# A nanobody against a Stenotrophomonas MarR family regulator

The starting design was a 119-residue nanobody directed at a MarR family winged helix-turn-helix transcriptional regulator from Stenotrophomonas. All structures and binding outcomes here were computed, and none came from an assay.

Target sequence: MKPGSRKFPEIEQLLALARLVRKRLDEQLDEIGLDTNMYLAMSEIDRLCKRGSHAIRANVAKSLGMSPTSMTGIYRRLDAAGLIEERQDEPIFFDSTRQKYARLSDNGKKLLGRANDAWEKINVSYLGDLKDRQLKDFSSSMAVIRSALESNDGLA

Starting nanobody: QVKLQESGGGLVQPGESLTLSCAVSVRLSSLMVIGWYRQAPGKQREMVASIFFDDFYNYLDSVKGRFTVSRDNTKNTVKLQMNSLKPEDTAIYYCNAFRNKPKDFAEYWGQGTQVTVSS

Predicted structure:
């Protein structure tokens, strides 16, 4: 039995909200020379590195819901701007395939810091009125939706 | 729509200096990144120096201290001052730029200028 067919206005609302958030972030990032995709990729690379994980391009793309082609263009821009550096695993690891990964350069870390400061103003100004429970429920709902979408043909 | 024209290449002896110039057909402030790449015979193209926005200068490790990239907004040019040249610096040098907005993202290349440092 299929789940009941119904319209989900929340998806349209999510798309509209994402456009508004992206517009505000773009406005702040223009002042420091970044676009939103560069910022998101830098933020994810930094997060992975701080957790002791390698920022392999394909994994960063998957984490951000971006295609491999889009991520290649983003990495090209980050490299041209001198904001990332490439690394490879040592050959002595048995398990194999030497995969390239990125780390933020010193300039990348500095610029990410400026971008995070700008982004925090947005978070405090617009999300600061939410109660802790609302934020928790929002995060939980997003995780459920993301998991369903990442199951590939599970919903198609 | 962005045109990049390099000049200043040539043949020099080790230890000599050259200045490469890149004339840019748009205002430099409209570019996200502008800089220089080089490609030696049989090797991959590599970034030599770049300016991101107005704040960040980047250099290949092997040229740090010898090469300086700069911009002249009045003349709409970007220069690469190359001092203490070595035979290893022999390559075709390309001006490269990225446009400012992701919606209109485009990467542009000049035709290249040959730098040869005799061995």
């Amino acid at each position: 039995m299929k789940p009941g067919s119904r319209k989900f206005p929340e998806i349209e609302q999510l798309l509209a909200l994402a456009r508004l958030v992206r517009k505000r972030l773009d406005e702040q990032l223009d002042e420091i020379g970044l676009d939103t995709n560069m910022y998101l990729a830098m933020s994810e690379i930094d997060r992975l590195c701080k957790r002791g994980s390698h920022a392999i391009r394909a994994n960063v793309a998957k984490s951000l819901g971006m295609s491999p082609t889009s991520m290649t263009g983003i990495y090209r821009r980050l490299d041209a701007a001198g904001l990332i550096e490439e690394r490879q695993d040592e050959p002595i690891f048995f398990d194999s395939t030497r995969q390239k990964y990125a780390r933020l350069s010193d300039n990348g870390k500095k610029l990410l810091g400026r971008a995070n400061d700008a982004w925090e103003k947005i978070n405090v100004s617009y999300l600061g009125d939410l109660k802790d429970r609302q934020l928790k429920d929002f995060s939980s709902s997003m995780a459920v939706i993301r998991s369903a979408l990442e199951s590939n043909d599970g919903l198609a | 729509q962005v045109k990049l024209q390099e000049s200043g290449g040539g043949l020099v002896q080790p230890g000599e200096s050259l200045t490469l110039s890149c004339a840019v057909s748009v205002r430099l402030s409209s570019l996200m990144v502008i800089g220089w790449y080089r490609q030696a015979p049989g090797k991959q193209r590599e970034m030599v120096a770049s300016i991101f926005f107005d704040d960040f200068y980047n250099y290949l490790d092997s040229v740090k201290g010898r090469f300086t990239v700069s911009r002249d907004n009045t003349k709409n040019t970007v220069k690469l001052q190359m001092n203490s040249l070595k035979p290893e610096d022999t390559a075709i040098y390309y001006c490269n730029a990225f446009r400012n907005k992701p919606k209109d993202f485009a990467e542009y290349w000049g035709q290249g200028t040959q730098v040869t440092v005799s061995s």

Residues are numbered sequentially along each chain, not by an antibody scheme. The nanobody's CDR2 lay across several target helices and loops, with Phe52 against the target's Gly33, Ala81, Leu83 and Leu111. Nearby, the binder's Asp55 formed a salt bridge with target Arg114, and its Asn58 hydrogen-bonded to target Asn107 and the Ala81 backbone. CDR1 and CDR3 covered the target helix bearing Arg76, Arg77 and Ala80.

Each variant was built on the reference, meaning the best design up to that point, and compared with it.

## 1. Ser29Leu

Where Ser29Leu was made, predicted affinity slipped. This CDR1 serine had no steady target contact, and the leucine variant could not be placed reliably. Contacts did not explain the loss, though a bulkier, hydrophobic side chain may have disturbed the loop.

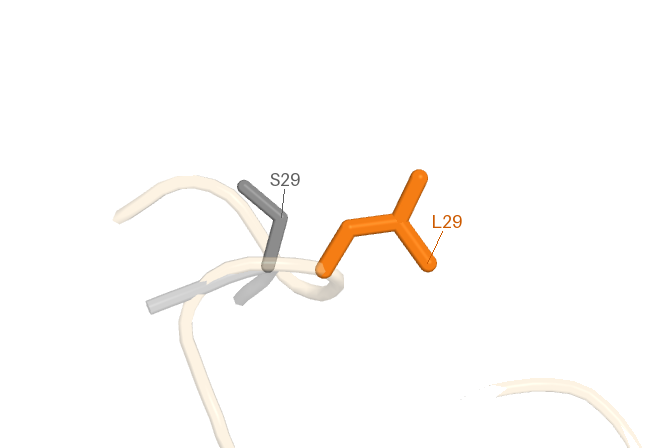
Ser29Leu, with no target residue near enough to draw; close-ups show the old side chain in gray, the new in orange and target residues in blue. In every panel, a dashed line is a polar contact in that particular model; some don't hold up in repeat predictions, and the text doesn't count them.

## 2. Phe56Arg

The Phe56Arg variant was expected to bind more weakly than the reference. In CDR2, Phe56 had rested against the target's Asn107, Lys110, Leu111 and Arg114. With arginine, no dependable pose emerged, plausibly because a long, positive side chain suited a spot beside lysine and arginine poorly.

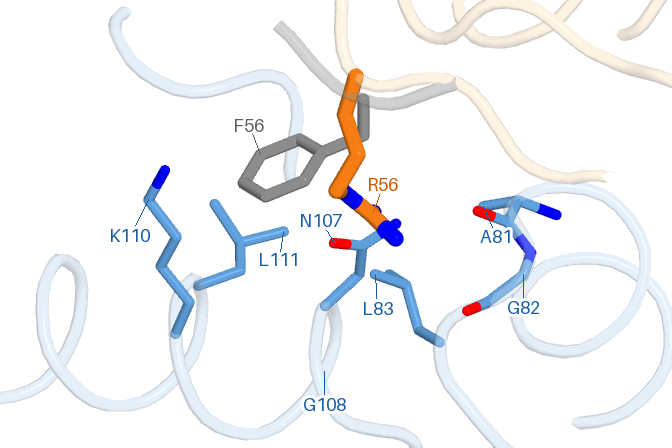
Phe56Arg laid onto the earlier pose, near target Asn107, Lys110 and Leu111.

## 3. Phe52Leu and Phe98Leu

Together, Phe52Leu and Phe98Leu presumably made the binder inferior to the reference. Phe52 had filled the largely nonpolar patch around target Ala81 and Leu83, while Phe98 in CDR3 lay against target Arg76, Arg77 and Ala80. The variant's placement was uncertain. Leucine offers less flat packing surface than a ring, but either substitution could have been responsible.

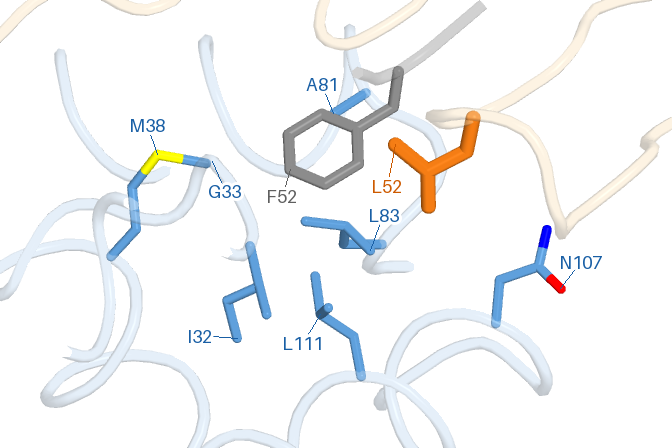
Phe52Leu among target Gly33, Met38, Ala81, Leu83 and Leu111.

## 4. Met32Asp and Phe98Tyr

With Met32Asp and Phe98Tyr, modelled affinity fell. Met32 in CDR1 had touched the target's Met38 and Arg77, and Phe98 had covered the helix at target Ala80. No clear binding mode remained. Both substitutions put polar groups where nonpolar side chains had packed, which may have outweighed any attraction to the target's arginines.

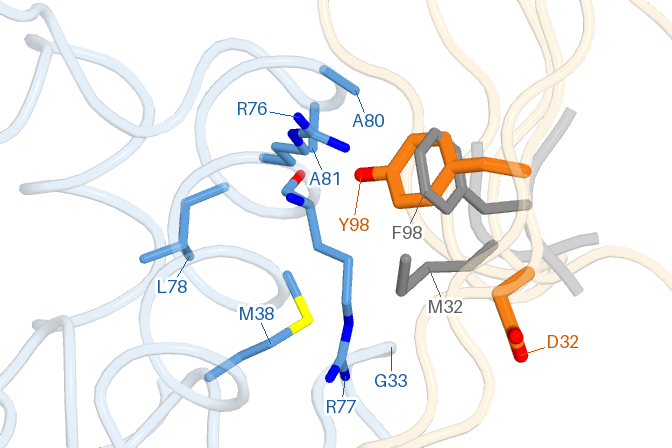
Phe98Tyr and Met32Asp near target Met38, Arg76, Arg77 and Ala80.

## 5. Val33Tyr

One would expect the Val33Tyr variant to bind less tightly than the reference. Val33 in CDR1 had sat directly on the target's Ala80 and Ala81, and the tyrosine variant found no convincing fit. Such a close approach to the helix probably left too little room for a ring.

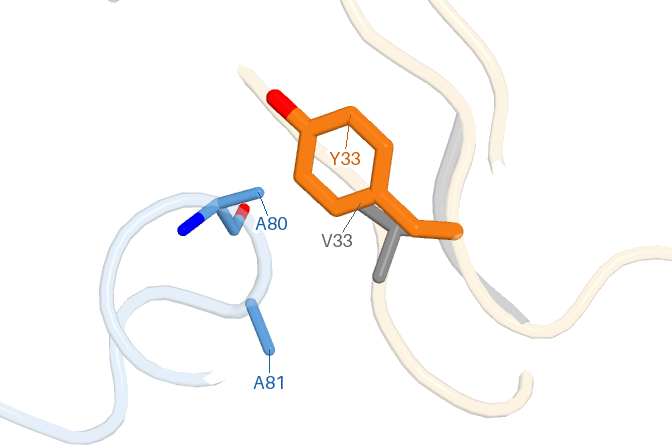
Val33Tyr laid onto the earlier pose, beside target Ala80 and Ala81.

## 6. Phe56Val

Phe56Val was predicted to make the binder far superior to the reference. Valine kept the contact with target Asn107 but gave up those with Lys110, Leu111 and Arg114. Elsewhere, the binder's Phe52 reached target Leu34 and Met38, and its Phe105 reached target Arg76, while its Phe98 left target Arg77.

A compact side chain may have let CDR2 settle more deeply than either phenylalanine or arginine allowed. This variant became the reference.

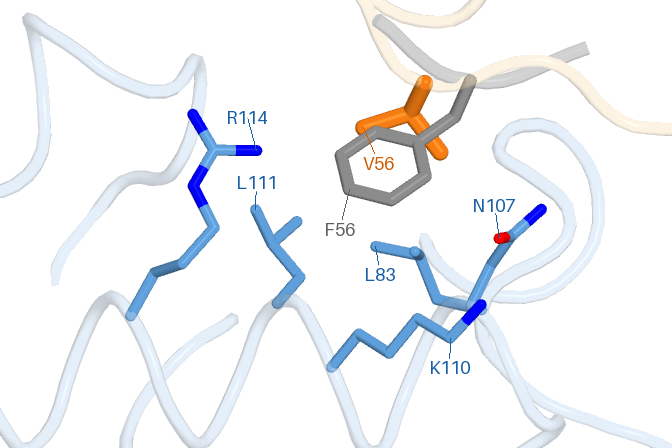
Phe56Val beside target Leu83, Asn107, Lys110, Leu111 and Arg114.

## 7. Asp55Gln and Phe98Leu

Where Asp55Gln and Phe98Leu were combined, computed affinity dropped. Gln55 in CDR2 replaced the salt bridge to target Arg114 with a hydrogen bond and touched target Ile32. Leu98 only grazed target Ala80, which the phenylalanine had covered.

The binder's Asp104 gained a salt bridge to target Arg76 and its Val56 reached target Leu83, but its Val33 and Phe53 lost target Ala80 and Glu31, respectively. The missing charge, the thinner packing or both may have cost more than was gained.

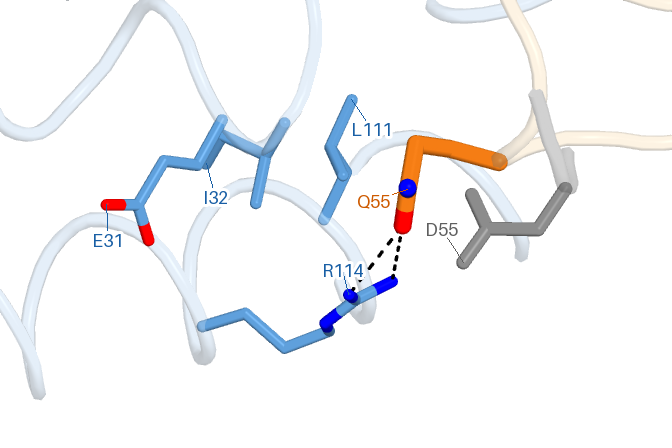
Asp55Gln near target Glu31, Ile32, Leu111 and Arg114.

## 8. Met32Gln and Phe53Trp

The variant with Met32Gln and Phe53Trp was expected to bind much more weakly. Met32 had leaned on target Arg77, and Phe53 in CDR2 on target Glu31, Ile32 and Gly33. The complex could no longer be modelled with confidence. Glutamine's polarity or tryptophan's bulk might account for this.

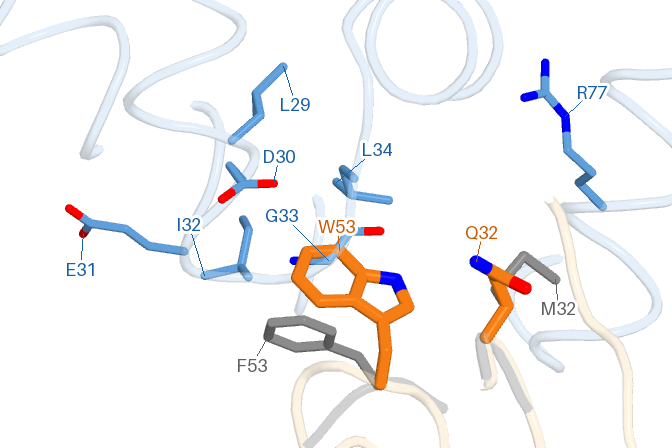
Phe53Trp and Met32Gln laid onto the earlier pose, near target Glu31, Ile32, Gly33 and Arg77.

## 9. Val33Ile

Val33Ile presumably left the binder inferior to the reference. Isoleucine kept target Ala80 and Ala81 and added Arg77. The binder's Met32 shifted from target Arg77 to Met38, and its Phe105 lost target Arg76, while its Tyr37 and Ser50 gained hydrogen bonds to target Arg76 and the Ala80 backbone, respectively.

These contacts gave no obvious reason for the loss. Taken with the tyrosine result, it suggested that valine already filled the available space.

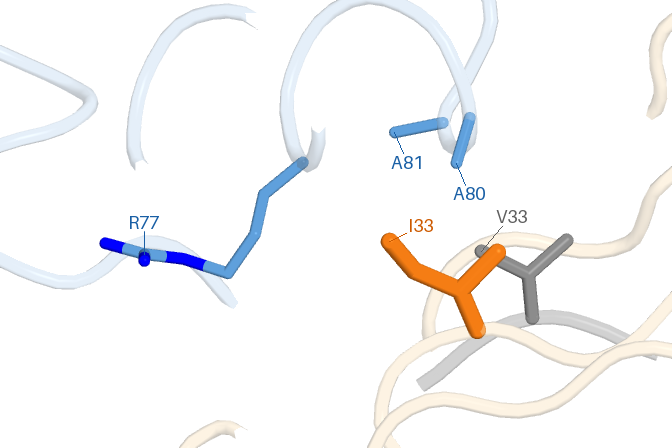
Val33Ile against target Arg77, Ala80 and Ala81.

## 10. Phe52Ser and Tyr57Phe

With Phe52Ser and Tyr57Phe, predicted affinity fell steeply, and the pose became unreliable. Phe52 had spanned the target's Gly33, Leu34, Met38, Ala81, Leu83 and Leu111, a patch that small, polar serine could hardly fill. Tyr57 in CDR2 had bonded to target Asn107 through its backbone, which phenylalanine could in principle also do. Position 52 was thus the likelier cause, though it was not isolated.

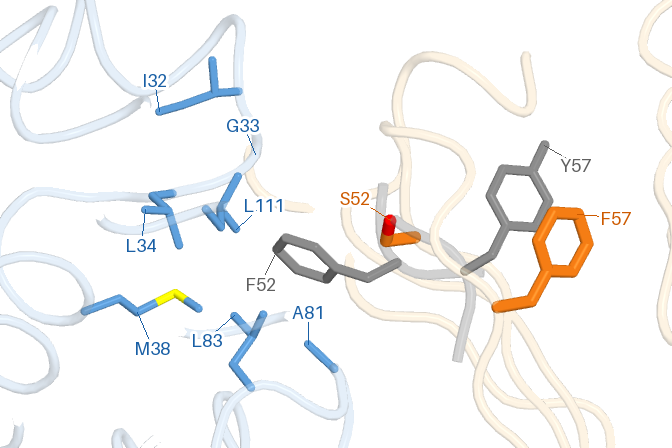
Phe52Ser and Tyr57Phe, with target Leu34, Met38, Ala81, Leu83 and Leu111.

## 11. Phe52Tyr and Tyr57Phe

One would expect the variant with Phe52Tyr and Tyr57Phe to bind far less tightly. It had no trustworthy pose in which to assess packing at position 52 or the backbone bond to target Asn107. A hydroxyl may have been unwelcome in the nonpolar patch, but Tyr57Phe, shared with the previous variant, could also have explained both losses.

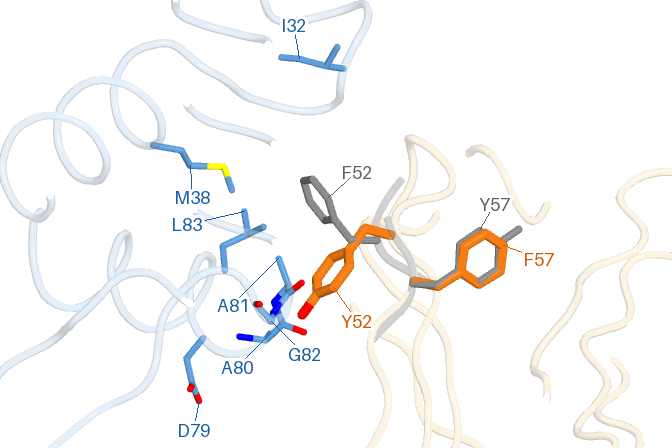
Phe52Tyr and Tyr57Phe laid onto the earlier pose, near target Met38, Ala81, Gly82 and Leu83.

## 12. Asn100Leu

In terms of predicted binding, Asn100Leu made the binder far inferior. Asn100 in CDR3 had only brushed the target's Asp35 and Arg77, yet the leucine variant lacked a settled position on the target. A hydrophobic side chain may have been ill suited to these charged neighbours, or may have altered the loop's shape.

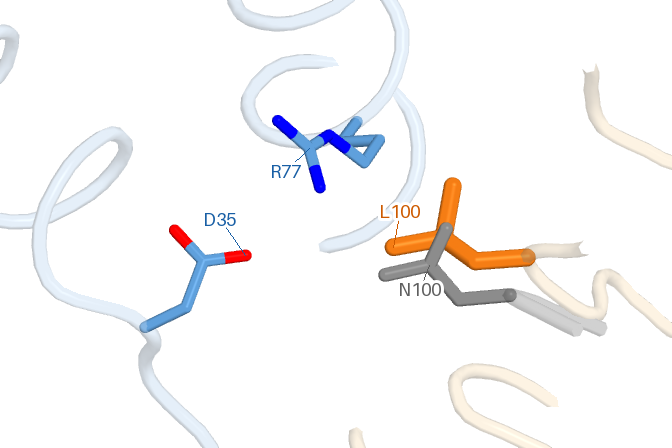
Asn100Leu laid onto the earlier pose, near target Asp35 and Arg77.

## 13. Phe52Pro and Asn100Gly

Where Phe52Pro and Asn100Gly were made, modelled affinity dropped sharply, and no credible pose was found. Proline removed the aromatic ring from the target's nonpolar patch and restricted the CDR2 backbone. Glycine removed the polar group near target Asp35 and Arg77 and may have loosened CDR3. Their effects could not be separated.

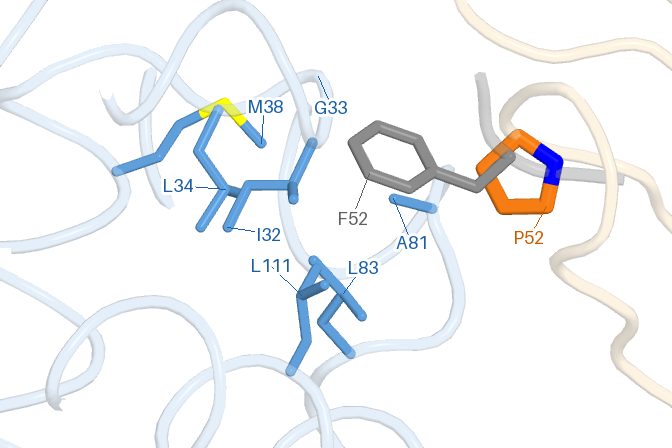
Phe52Pro laid onto the earlier pose, among target Leu34, Met38, Ala81, Leu83 and Leu111.

## 14. Phe53Tyr

The Phe53Tyr variant was expected to bind much more weakly than the reference. Phe53 had lain along target Glu31, Ile32 and Gly33, and adding just a hydroxyl left the binding mode unresolved. Crowding would fit both this and the tryptophan variant, although the contacts did not establish it.

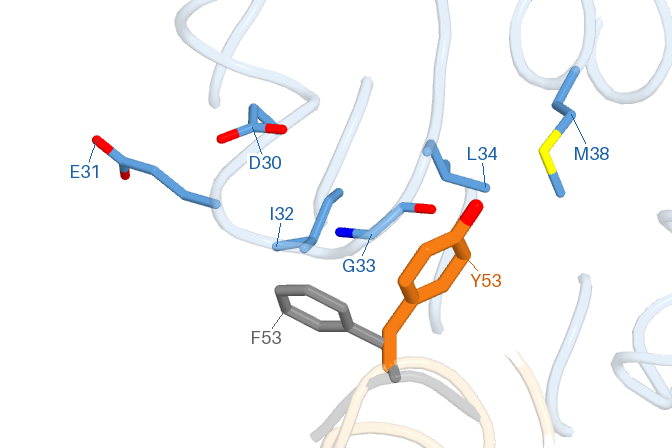
Phe53Tyr laid onto the earlier pose, near target Asp30, Glu31, Ile32 and Gly33.

## 15. Asp54Pro and Asn100Asp

Asp54Pro with Asn100Asp presumably made the binder superior to the reference. Asp54 in CDR2 had no steady contact, whereas Pro54 packed against target Ile32, and the binder's Phe53 came away from target Glu31, Ile32 and Gly33. Asp100 lay against target Arg77 and formed a salt bridge with it, despite the like charge of target Asp35 nearby.

Proline may have steadied the turn, and aspartate offered an ion pair unavailable to asparagine, leucine or glycine. Neither could be credited alone, and both were carried forward.

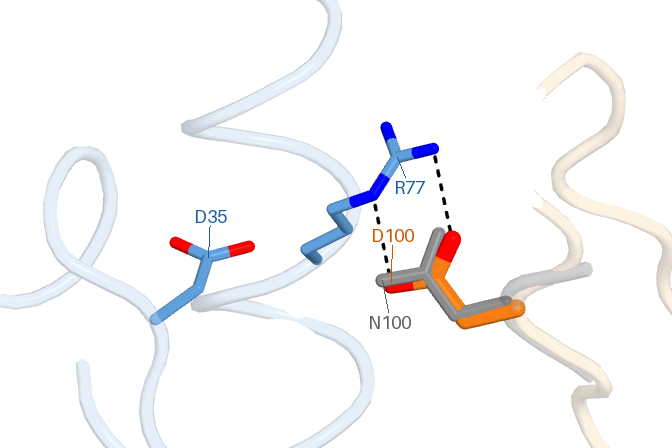
Asn100Asp beside target Asp35 and Arg77.

## 16. Leu31Thr

With Leu31Thr, computed affinity declined steeply. Leu31 in CDR1 had no lasting target contact, and the threonine variant could not be positioned with any certainty. The interface offered no explanation, though leucine may have supported the loop from within.

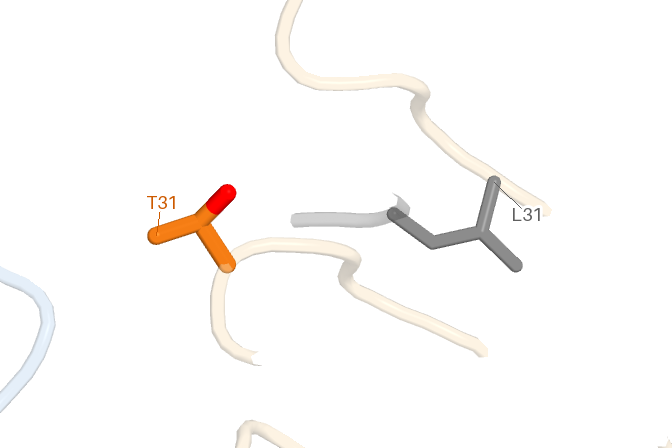
Leu31Thr laid onto the earlier pose, with no target residue near enough to draw.

## 17. Phe52Leu and Tyr57Thr

One would expect the variant with Phe52Leu and Tyr57Thr to bind far more weakly. Neither the packing of position 52 on the target's nonpolar patch nor the backbone bond from position 57 to target Asn107 could be confirmed, since the pose was doubtful. Losing either ring might have unsettled CDR2.

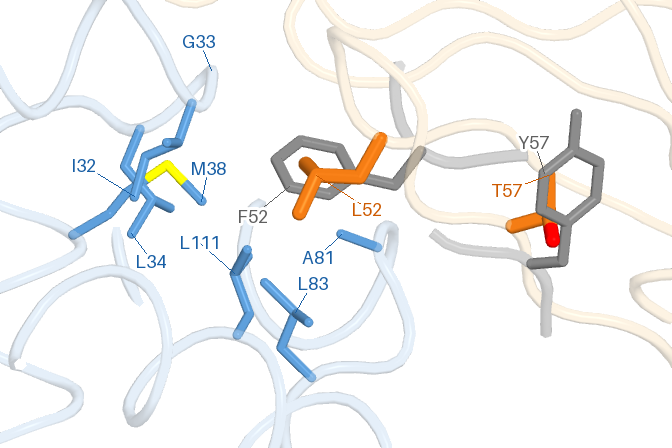
Phe52Leu and Tyr57Thr, with target Leu34, Met38, Ala81, Leu83 and Leu111.

## The final design and what the target favors

The best design was variant 15, carrying Asp54Pro, Phe56Val and Asn100Asp. It was predicted to bind far better than the starting nanobody, with a moderately confident interface.

Final nanobody: QVKLQESGGGLVQPGESLTLSCAVSVRLSSLMVIGWYRQAPGKQREMVASIFFPDVYNYLDSVKGRFTVSRDNTKNTVKLQMNSLKPEDTAIYYCNAFRDKPKDFAEYWGQGTQVTVSS

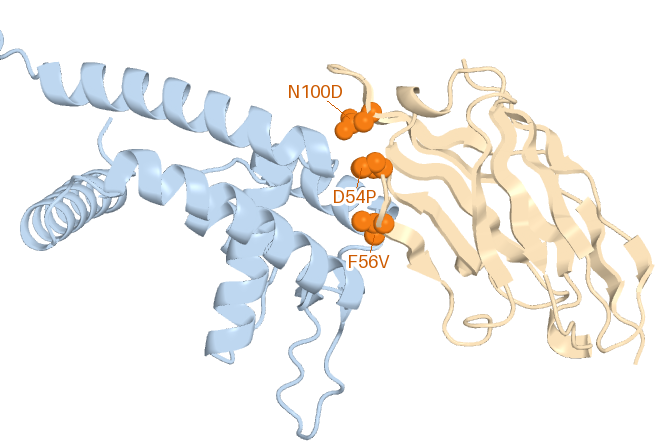
The final complex, with the target in pale blue, the binder in pale orange and side chains that differ from the start as orange spheres.

The predictions favored a CDR2 centred on Phe52, covering the target's Gly33, Leu34, Met38, Ala81, Leu83 and Leu111. Every variant that replaced it fared worse, although each carried a second substitution. The clearest gain came from a small, nonpolar valine at binder position 56, against target Asn107 and Leu111. The binder's Tyr57 backbone and Asn58 supplied hydrogen bonds to target Asn107.

Over target Ala80 and Ala81, valine was preferred at binder position 33, with Met32, Phe98 and Phe105 packing along the same target helix. The best design also placed Asp55 and Asp100 against target Arg114 and Arg77, and Pro54 on target Ile32, though none of these was tested alone.

The predictions argued against larger side chains at binder positions 33 and 53, bulk or positive charge at 56, and leucine at 100. They also favored leaving the binder's Ser29 and Leu31 alone, even though neither made steady contact with the target.